# Reshaping an antibody interface against RuvA

The target was the Holliday junction branch migration subunit RuvA from Brevibacterium: MIRYLEGTVHTVSANSLTVVTSGVGREVFVTPAVAGRVRTGSEVALHTELIVREDALTLYGFDTPSELKLFSTLLGANGVGPKLALAILSVLSPDQVYGAISDNTPKVLTAVPGVGPKVAAKLIVDLQGKVPATSAVPSSGAGPASAEVVQALVGLGWKEATAIKAVEAVAPEMGQASVADMLKAALRELGGSR

The starting design was an antibody Fv: VH: EVQLVQSGAEVKKPGASVKVSCKASGYTFTKYNMHWVRQAPGQGLEWIGYIYPGSGGTTYRRKFQGRVTMTADTSTSTVYMELSSLRSEDTAVYYCARLNFKLGDSWAFDYWGQGTLVTVSS VL: DVQVTQSPSSLSASVGDRVTITCRSSQSLLYSDGYNALSWYLHKPGKAPQLLIYEASTRASGVPDRFSGSGSGTDFTLTISSLQPEDFATYYCQQDRGETYTFGQGTKVEIK

A model of the two together, with the target as the first chain:
């Protein structure tokens, strides 16, 4: 219905923005990270989903198509409403959620307020087979730092597949490096072609 | 019936590595996490980490990061734990244990291997 | 790190006695969906540990009803209503709320 919204920020709250487009202000529920990086007068562009209920139309917005896709996928899981789906994306990136499902690590999901063991187990079962193939980070020989570096590169604007390839290229030489050091090496790997 | 059968006792010198196996039967090997827990003489139980055989994904306790490697062979339904740079304090009985978290209720180690004694002595 | 501490460290009892072991967590083990992330195990020398109780109070399959678990949040209790000869062992509580799977130091139940 409404899949994209751009405009000028009129009002910022803890978990929502009012975005003005051609004189029309729309309230968009967002993560704290999105709310924290904008101010009144900022230009913003969000990937959105309109949630239609009998008595309400509610707009949810995200920085990336990947976040929006995960939001929509989470709503397909039994017992997960828009508020809980937003809470998950407020704590975890799409790659963290997909990694937890792919590697059967429900403790990653239980870091989210409102997600206990029962909800986490349900999410893993309901979302199996819906995990994008490219969400798997380098598995053999790669440590937790590799997954964080891939997410950082995606956050900087690189495609996930490109980020994975860059990390795979440098990880064998840097198996005990910090996230910061591995990110620098991966950025050098990518640096000539941005 | 679920069974976890571990390899036999090992005696190693300091600085060596040991590789303990755990063969699973009686359930779908790739759908459950396999954990490793050890008990040093006169000590309590200490968690080491786990592997998910379905993906090969691993999680290690920070204390063991860099010294432990877990692998799974799905064709034999066997998990391996390798511990390197052995010290005398690594002398312990090592157990594999299946984590059961089925839909609904339970995160608990419901089946355990018989244990493998690893002795590190000069 | 979430730590769990058992009390007592050891106890002596006779067959037929009621035994109570406590486990205290440094942080609440209660999830917002009502799950208490605490389990109890029995361990005898030369044998594998055996699951007794999970989710604070649910008996594992095949565990006799003389074993019961109670408590929530930070304070948990294992009760053996009438101690049997096979119950002389070391008992461990184990939390799974934190990033790690931490065991208590153990409670040794000995023949008086």
């Amino acid at each position: 219905m409404i899949r994209y919204l751009e405009g000028t920020v009129h009002t910022v709250s803890a978990n929502s923005l009012t975005v003005v487009t051609s004189g029309v202000g729309r309230e968009v529920f967002v993560t704290p990270a999105v709310a924290g990086r904008v101010r009144t007068g900022s230009e913003v562009a969000l990937h959105t989903e309109l949630i239609v209920r009998e008595d309400a139309l509610t707009l949810y917005g995200f920085d990336t198509p990947s976040e929006l896709k995960l939001f929509s996928t989470l709503l397909g899981a039994n017992g997960v409403g828009p508020k809980l789906a937003l809470a998950i994306l407020s704590v975890l990136s799409p790659d963290q959620v997909y990694g937890a499902i792919s590697d059967n690590t429900p403790k990653v999901l239980t870091a989210v307020p409102g997600v206990g063991p029962k909800v986490a187990a349900k999410l893993i079962v309901d979302l199996q087979g819906k995990v994008p193939a490219t969400s798997a980070v380098p598995s053999s020989g790669a440590g937790p730092a590799s997954a964080e570096v891939v997410q950082a590169l995606v956050g900087l604007g690189w495609k996930e597949a490109t980020a994975i390839k860059a990390v795979e290229a440098v990880a064998p030489e840097m198996g005990q490096a910090s996230v910061a050091d591995m990110l620098k090496a991966a950025l050098r790997e990518l640096g000539g072609s941005r | 019936e679920v069974q976890l059968v571990q390899s036999g006792a090992e005696v190693k010198k300091p600085g060596a590595s040991v590789k303990v196996s755990c063969k699973a039967s009686g359930y779908t090997f790739t759908k459950y996490n396999m954990h490793w827990v050890r008990q040093a003489p006169g000590q309590g139980l200490e968690w080491i980490g786990y592997i998910y055989p379905g993906s090969g994904g691993t999680t290690y306790r920070r204390k063991f990061q860099g010294r432990v490697t877990m692998t799974a062979d799905t064709s034999t339904s066997t998990v391996y734990m390798e511990l390197s740079s052995l010290r005398s304090e690594d002398t312990a009985v090592y157990y594999c244990a299946r984590l059961n978290f089925k839909l609904g209720d339970s995160w608990a180690f419901d089946y355990w291997g018989q244990g493998t004694l690893v002795t590190v002595s000069s | 790190d979430v730590q769990v501490t058992q009390s007592p460290s050891s106890l002596s009892a006779s067959v037929g006695d009621r035994v109570t072991i406590t486990c205290r967590s440094s942080q609440s083990l209660l999830y917002s969906d009502g799950y208490n992330a605490l389990s109890w195990y029995l361990h005898k020398p030369g044998k594998a540990p055996q699951l007794l109780i999970y989710e604070a109070s649910t008996r594992a399959s095949g565990v006799p009803d003389r074993f019961s678990g109670s408590g929530s949040g930070t304070d948990f209790t294992l009760t053996i209503s009438s101690l049997q000869p096979e119950d002389f062992a070391t008992y461990y509580c184990q939390q799974d709320r934190g990033e790690t799977y931490t065991f208590g130091q153990g409670t040794k139940v000995e023949i008086k």

The site on RuvA ran from Ser102 to Gln128, taking in helical stretches and the loops at Asn104–Thr105 and Gly114–Gly116. Numbering is sequential along each chain, and binder residues carry the label VH or VL.

All structures and binding effects described here were predicted by computation, and none was measured in a laboratory. Each step made substitutions in the working design, the best one up to that point.

## Step 1: VH L103A and VL D33N

VH Leu103 rested against target Lys122, while VL Asp33 grazed the target from Gly116 to Val119. Changing them to alanine and asparagine brought a large predicted loss. The variant could not be placed reliably, so the lost bulk and the lost charge both remained possible causes.

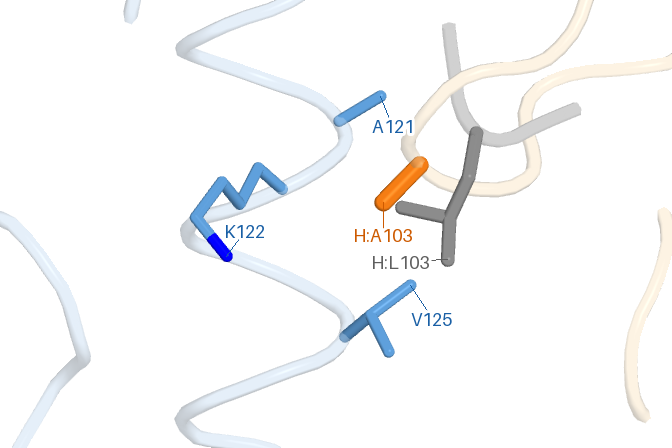
VH L103A is shown near target Ala121, Lys122 and Val125, with the old side chain gray, the new one orange and target residues blue. In every panel, a dashed line is a polar contact in that particular model; only those that persist from model to model count as bonds in the text.

## Step 2: VH N33T and VL D33Q

VH Asn33 hydrogen-bonded to target Asn104, including its backbone, and VL Asp33 lay loosely beside target Gly116–Val119. The pair was predicted to impair binding severely. No dependable structure emerged, though threonine may have been unable to reproduce the amide's hydrogen bonds.

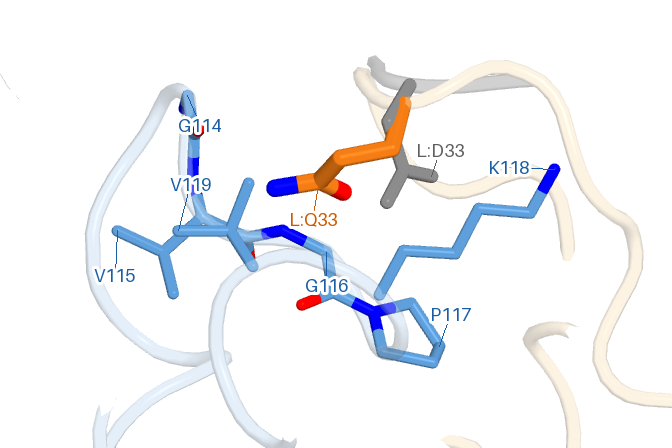
VL D33Q is overlaid on the earlier pose beside target Gly114–Val119.

## Step 3: VH D105P and VL Y101F

VH Asp105 only brushed target Lys118, whereas VL Tyr101 leaned on target Lys107. The result was a predicted loss, with an uncertain binding geometry. Proline might have constrained VH CDR3 unfavorably, or the tyrosine hydroxyl might have mattered.

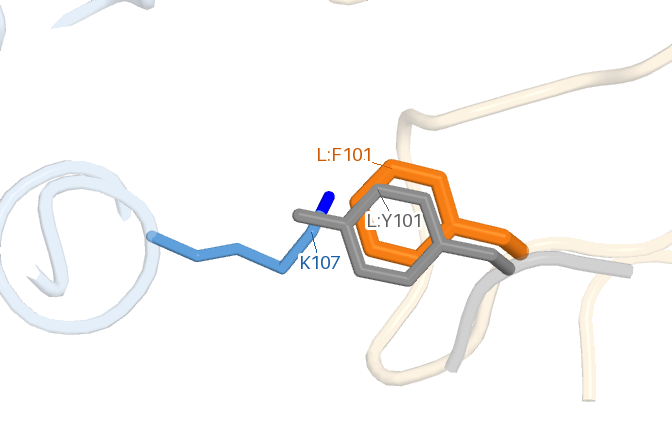
VL Y101F appears with target Lys107.

## Step 4: VH F101H and VL Y31R

VH Phe101 lay against target Asn104 and Pro106. VL Tyr31 covered target Thr110, Gly116 and Pro117 and hydrogen-bonded to the threonine. Predicted binding fell sharply, and the complex could not be modelled with confidence. More polar side chains plausibly suited these proline-bearing surfaces less well than the original rings.

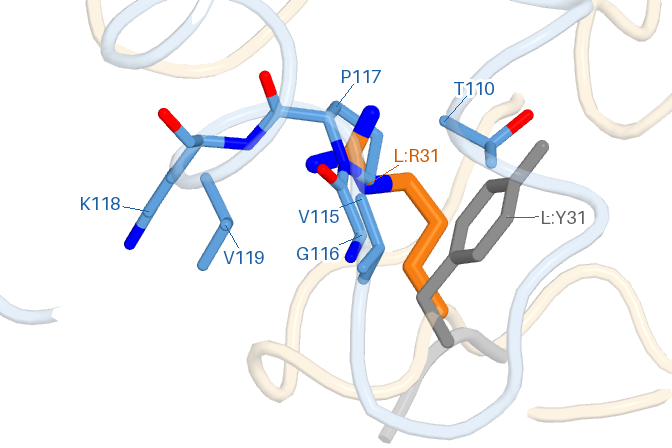
VL Y31R is superimposed on the earlier pose near target Thr110, Gly116 and Pro117.

## Step 5: VH N33Y and VH Y52R

VH Asn33 hydrogen-bonded to target Asn104, and VH Tyr52 packed against target Asp103 and Asn104. A large predicted loss followed, leaving no trustworthy pose. Although arginine can pair with aspartate, the two long replacements may have crowded this part of the site.

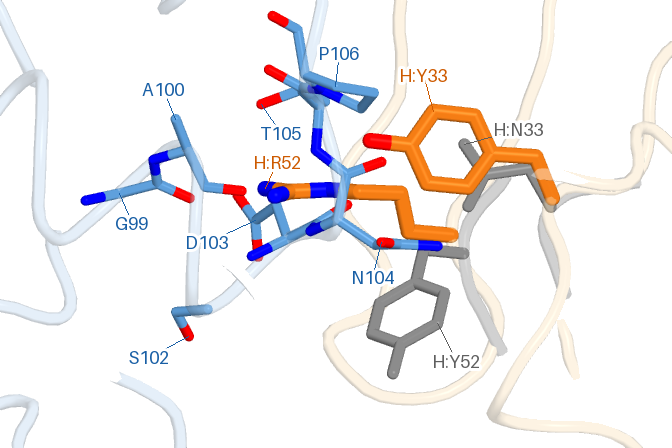
VH Y52R and N33Y are laid onto the earlier pose around target Ser102–Pro106.

## Step 6: VH Y52F and VL D33L

This step removed the hydroxyl from VH Tyr52, next to target Asp103 and Asn104, and put leucine where VL Asp33 skimmed target Gly116–Val119. It was predicted to impair binding greatly, so the starting sequence remained the working design. The pose was unresolved, but leucine may have been a poor neighbor for the target's backbone amides and Lys118.

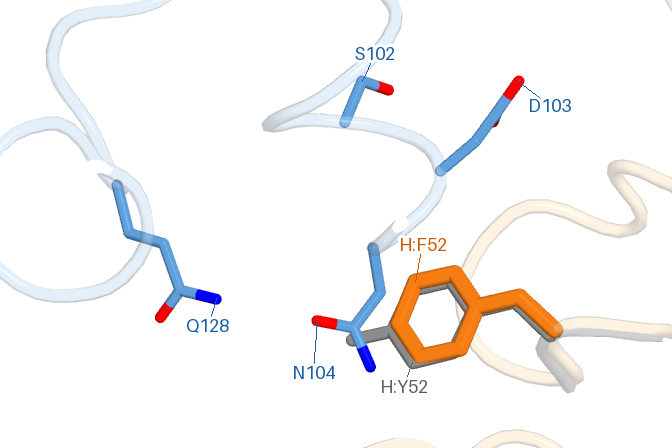
VH Y52F is overlaid on the earlier pose with target Ser102, Asp103, Asn104 and Gln128.

## Step 7: VH D105E and VL R97Y

VH Asp105 made glancing contact with target Lys118, as VL Arg97 did with target Lys107. Together the substitutions were predicted to improve binding, and both entered the working design.

VH Glu105 held no consistent contact, and VL Tyr97 still only grazed the lysine. Elsewhere, VH Tyr52 reached target Ser102, and VH Asn33 lost a hydrogen bond to target Asn104. These contacts did not explain the gain, although removing a positive charge near a lysine may have helped.

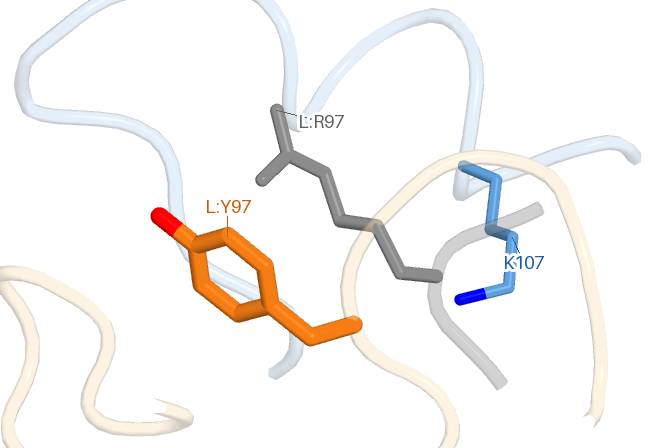
VL R97Y is shown beside target Lys107.

## Step 8: VL Y31W and VL D33S

VL Tyr31 covered target Thr110, Gly116 and Pro117. VL Asp33 now sat closer in, packing against target Gly116 and Lys118 and hydrogen-bonding to the backbone of Lys118 and Val119. Replacing both gave a steep predicted loss and no reliable structure. Tryptophan may have been too bulky, or serine too short to keep those bonds.

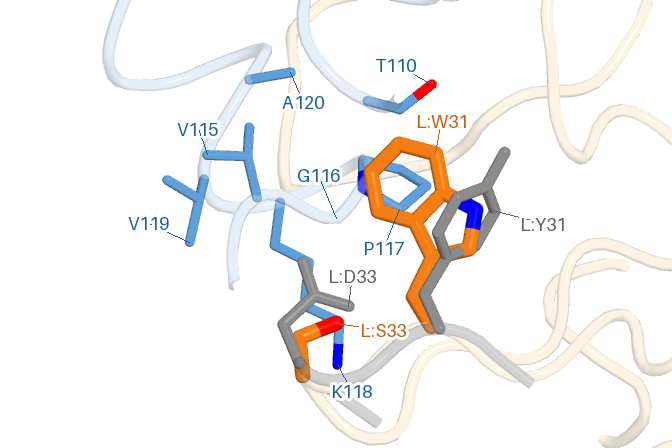
VL Y31W and D33S are superimposed on the earlier pose near target Thr110 and Val115–Ala120.

## Step 9: VH G57H and VH K102P

VH Gly57 scarcely reached target Asp103, and VH Lys102 had no lasting contact. The outcome was a predicted gain, and both substitutions were carried forward.

VH His57 packed against target Asp103 and Thr105, while VH Pro102 met target Ala121, Ile124 and Val125. VH Phe101 added target Ala120 and Ala121, and VH Asn33 recovered its hydrogen bond, although VH Tyr50 left target Thr105 and VH Tyr52 left target Ser102. Covering the nonpolar helix face probably helped, but the histidine's share could not be separated from the proline's.

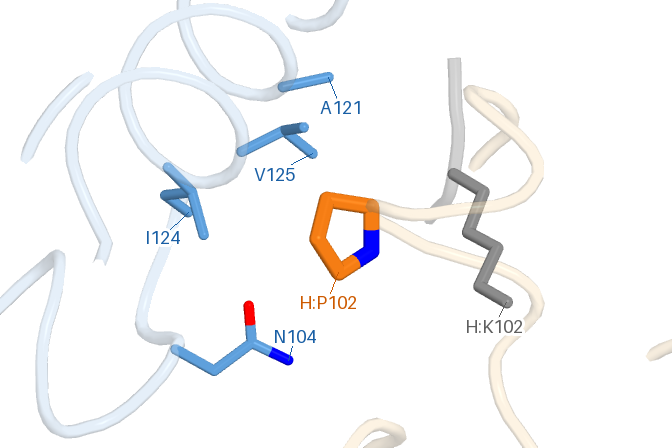
VH K102P appears with target Asn104, Ala121, Ile124 and Val125.

## Step 10: VH P102L and VL Y35N

VH Pro102 sat on target Ala121, Ile124 and Val125, and VL Tyr35 on target Pro117. These substitutions were predicted to impair binding heavily.

VH Leu102 merely brushed target Val125, while VL Asn35 kept contact with target Pro117. VH Phe101 traded target Ala120 for Asn104. The retreat from the helix suggested that proline's shape mattered beyond its hydrophobicity, though losing the VL ring may also have hurt.

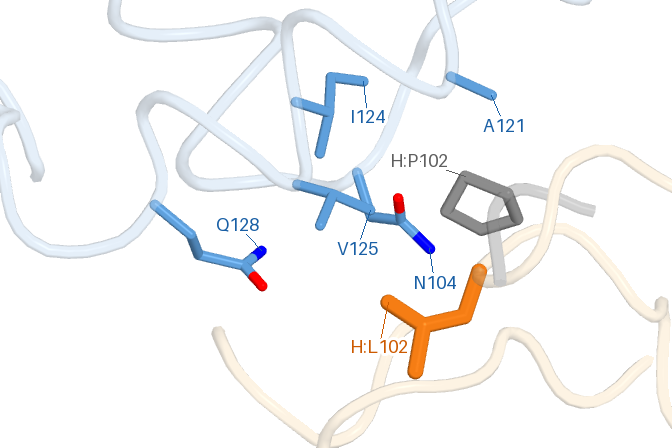
VH P102L is shown with target Ala121, Ile124, Val125 and Gln128.

## Step 11: VH P102N and VL Y31V

Asparagine replaced VH Pro102 against the target's Ala121–Val125 helix face, and valine replaced VL Tyr31 over target Thr110, Gly116 and Pro117. The predicted loss was large, and the binder's placement was uncertain. A polar amide likely matched the helix poorly, and valine could probably cover less than a ring.

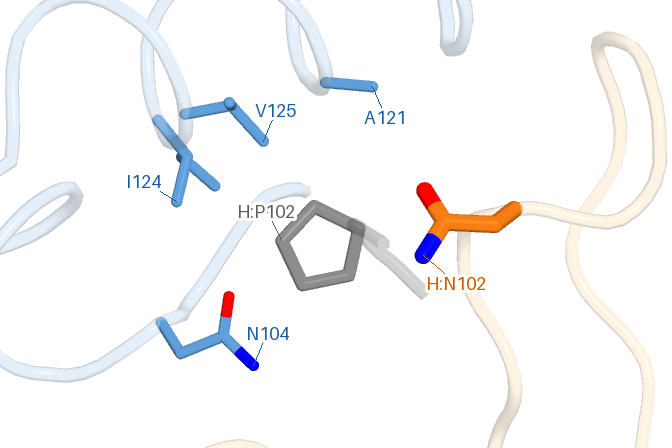
VH P102N is laid onto the earlier pose near target Ala121, Ile124 and Val125.

## Step 12: VH N33F and VH Y52F

VH Asn33 supplied hydrogen bonds to target Asn104, while VH Tyr52 rested on target Asp103 and Asn104. With phenylalanine at both positions, predicted binding was far weaker. No credible pose was available, but a phenyl side chain cannot replace an amide's hydrogen bonds, a likely cost at VH position 33.

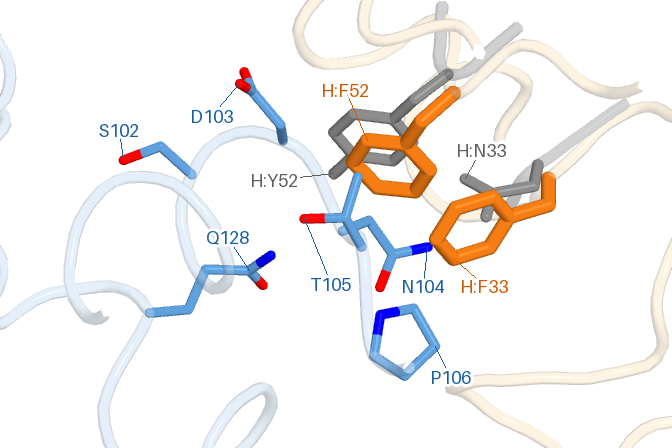
VH Y52F and N33F are overlaid on the earlier pose beside target Ser102–Pro106.

## Step 13: VH Y52F and VH W107M

VH Tyr52 contacted target Asp103 and Asn104, and VH Trp107 spanned target Pro106, Lys107, Thr110 and Pro117. This pairing produced a predicted gain and became the working design.

VH Phe52 kept the same partners, and VH Met107 kept all but target Thr110. VH Glu105 now packed against target Ala121, and VL Asp33 against target Val119. Flexible methionine may have let neighboring loops settle closer. The result also suggested that the losses in steps 6 and 12 owed more to the substitutions accompanying VH Y52F.

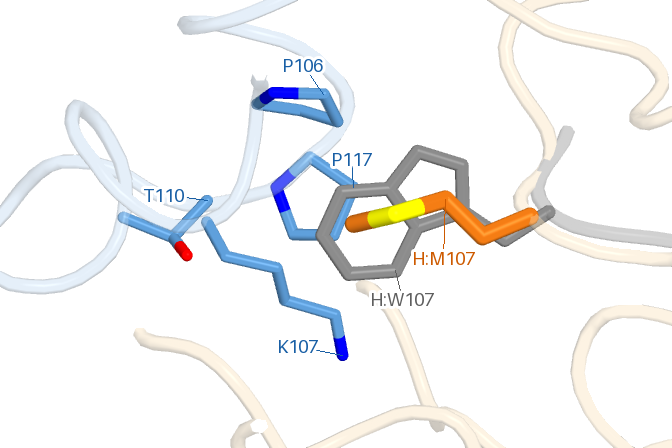
VH W107M appears among target Pro106, Lys107, Thr110 and Pro117.

## Step 14: VH F52Y and VL G98A

VH Phe52 lay on target Asp103 and Asn104, and the backbone of VL Gly98 hydrogen-bonded to target Lys107. Predicted binding was essentially unchanged, and the working design stood.

Both new residues preserved those contacts, although packing lapsed between VL Asp33 and target Val119 and between VL Tyr101 and target Lys107. The hydroxyl at VH position 52 seemed to matter little.

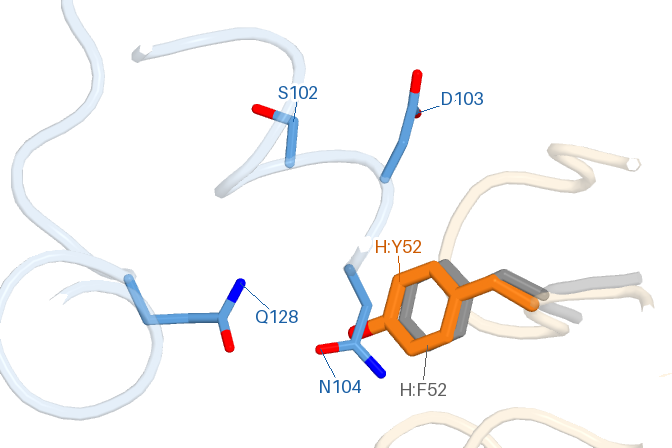
VH F52Y is shown near target Ser102, Asp103, Asn104 and Gln128.

## Step 15: VH N33F and VH H57G

VH Asn33 hydrogen-bonded to target Asn104, and VH His57 leaned on target Asp103 and Thr105. The two substitutions were predicted to impair binding severely. No firm pose resulted, but removing both the amide and the histidine ring presumably weakened the hold on this stretch.

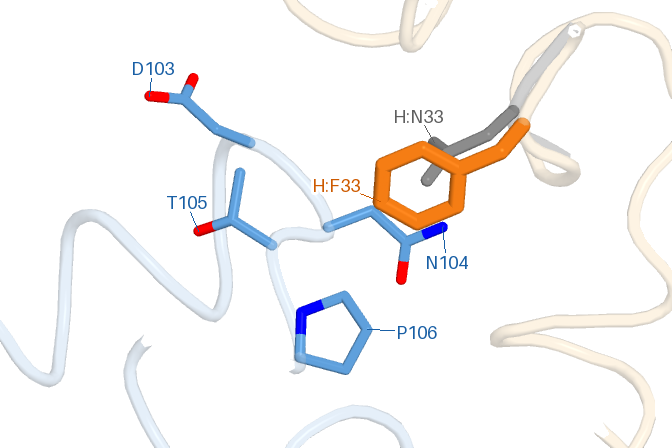
VH N33F is superimposed on the earlier pose beside target Asp103–Pro106.

## Step 16: VL D33N and VL E55D

VL Asp33 packed along target Gly116, Lys118 and Val119, hydrogen-bonding to the backbone of the latter two. VL Glu55 formed a salt bridge with target Lys118. These conservative changes gave a predicted loss and were not kept.

VL Asn33 only skimmed target Gly114 and Gly116, and VL Asp55 had no stable contact. Some packing elsewhere disappeared, while VH Lys31 and VL Tyr31 gained hydrogen bonds to target Gln128 and Thr110, respectively. The charge at VL position 33, the reach at VL position 55, or both probably mattered.

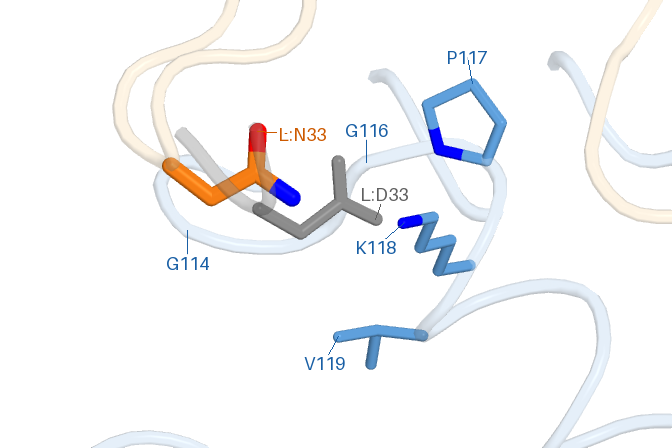
VL D33N appears with target Gly114 and Gly116–Val119.

## The resulting design

The best design overall came from step 13: VH: EVQLVQSGAEVKKPGASVKVSCKASGYTFTKYNMHWVRQAPGQGLEWIGYIFPGSGHTTYRRKFQGRVTMTADTSTSTVYMELSSLRSEDTAVYYCARLNFPLGESMAFDYWGQGTLVTVSS VL: DVQVTQSPSSLSASVGDRVTITCRSSQSLLYSDGYNALSWYLHKPGKAPQLLIYEASTRASGVPDRFSGSGSGTDFTLTISSLQPEDFATYYCQQDYGETYTFGQGTKVEIK

It carried VH Y52F, G57H, K102P, D105E and W107M, together with VL R97Y. Its interface was modelled with confidence, and its predicted gain over the start was large.

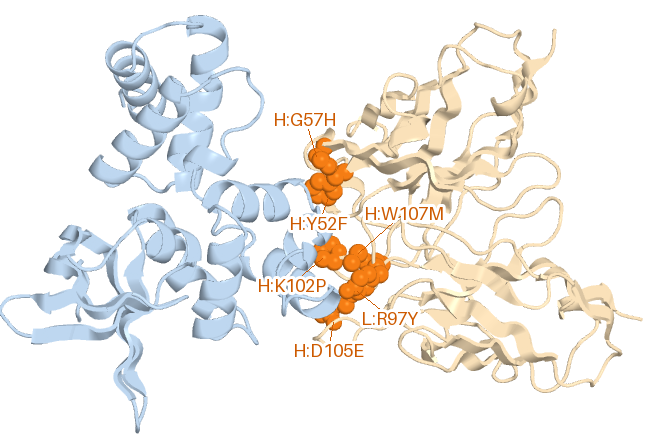
The whole final complex is shown with the target pale blue, the binder pale orange and side chains that differ from the start as orange spheres.

## What RuvA wanted from a binder

Because substitutions came in pairs, preferences at single positions remained inferences. Around target Asp103–Thr105, the predictions favored a small hydrogen-bonding amide at VH Asn33, supported by VH Ser55, VH His57 and either phenylalanine or tyrosine at VH position 52.

On the nonpolar surfaces, they favored close-fitting side chains: VH Phe101 and Pro102 against the helix bearing target Ala121 and Ile124, VH Met107 between target Pro106 and Pro117, and the rings of VL Tyr31 and Tyr35 on target Pro117.

Near target Lys118, they favored acids of the right length, with VL Asp33 at the backbone and VL Glu55 reaching the charge. Target Lys107 was held by the backbone of VL Asp96 and Gly98 and the ring of VL Tyr101.

The predictions argued against replacing VH Asn33, VH Pro102, VL Tyr31 or VL Asp33, since every variant that did so fared worse. Predicted gains came from changing residues that had little contact, or from adjusting side chains while keeping most of their packing.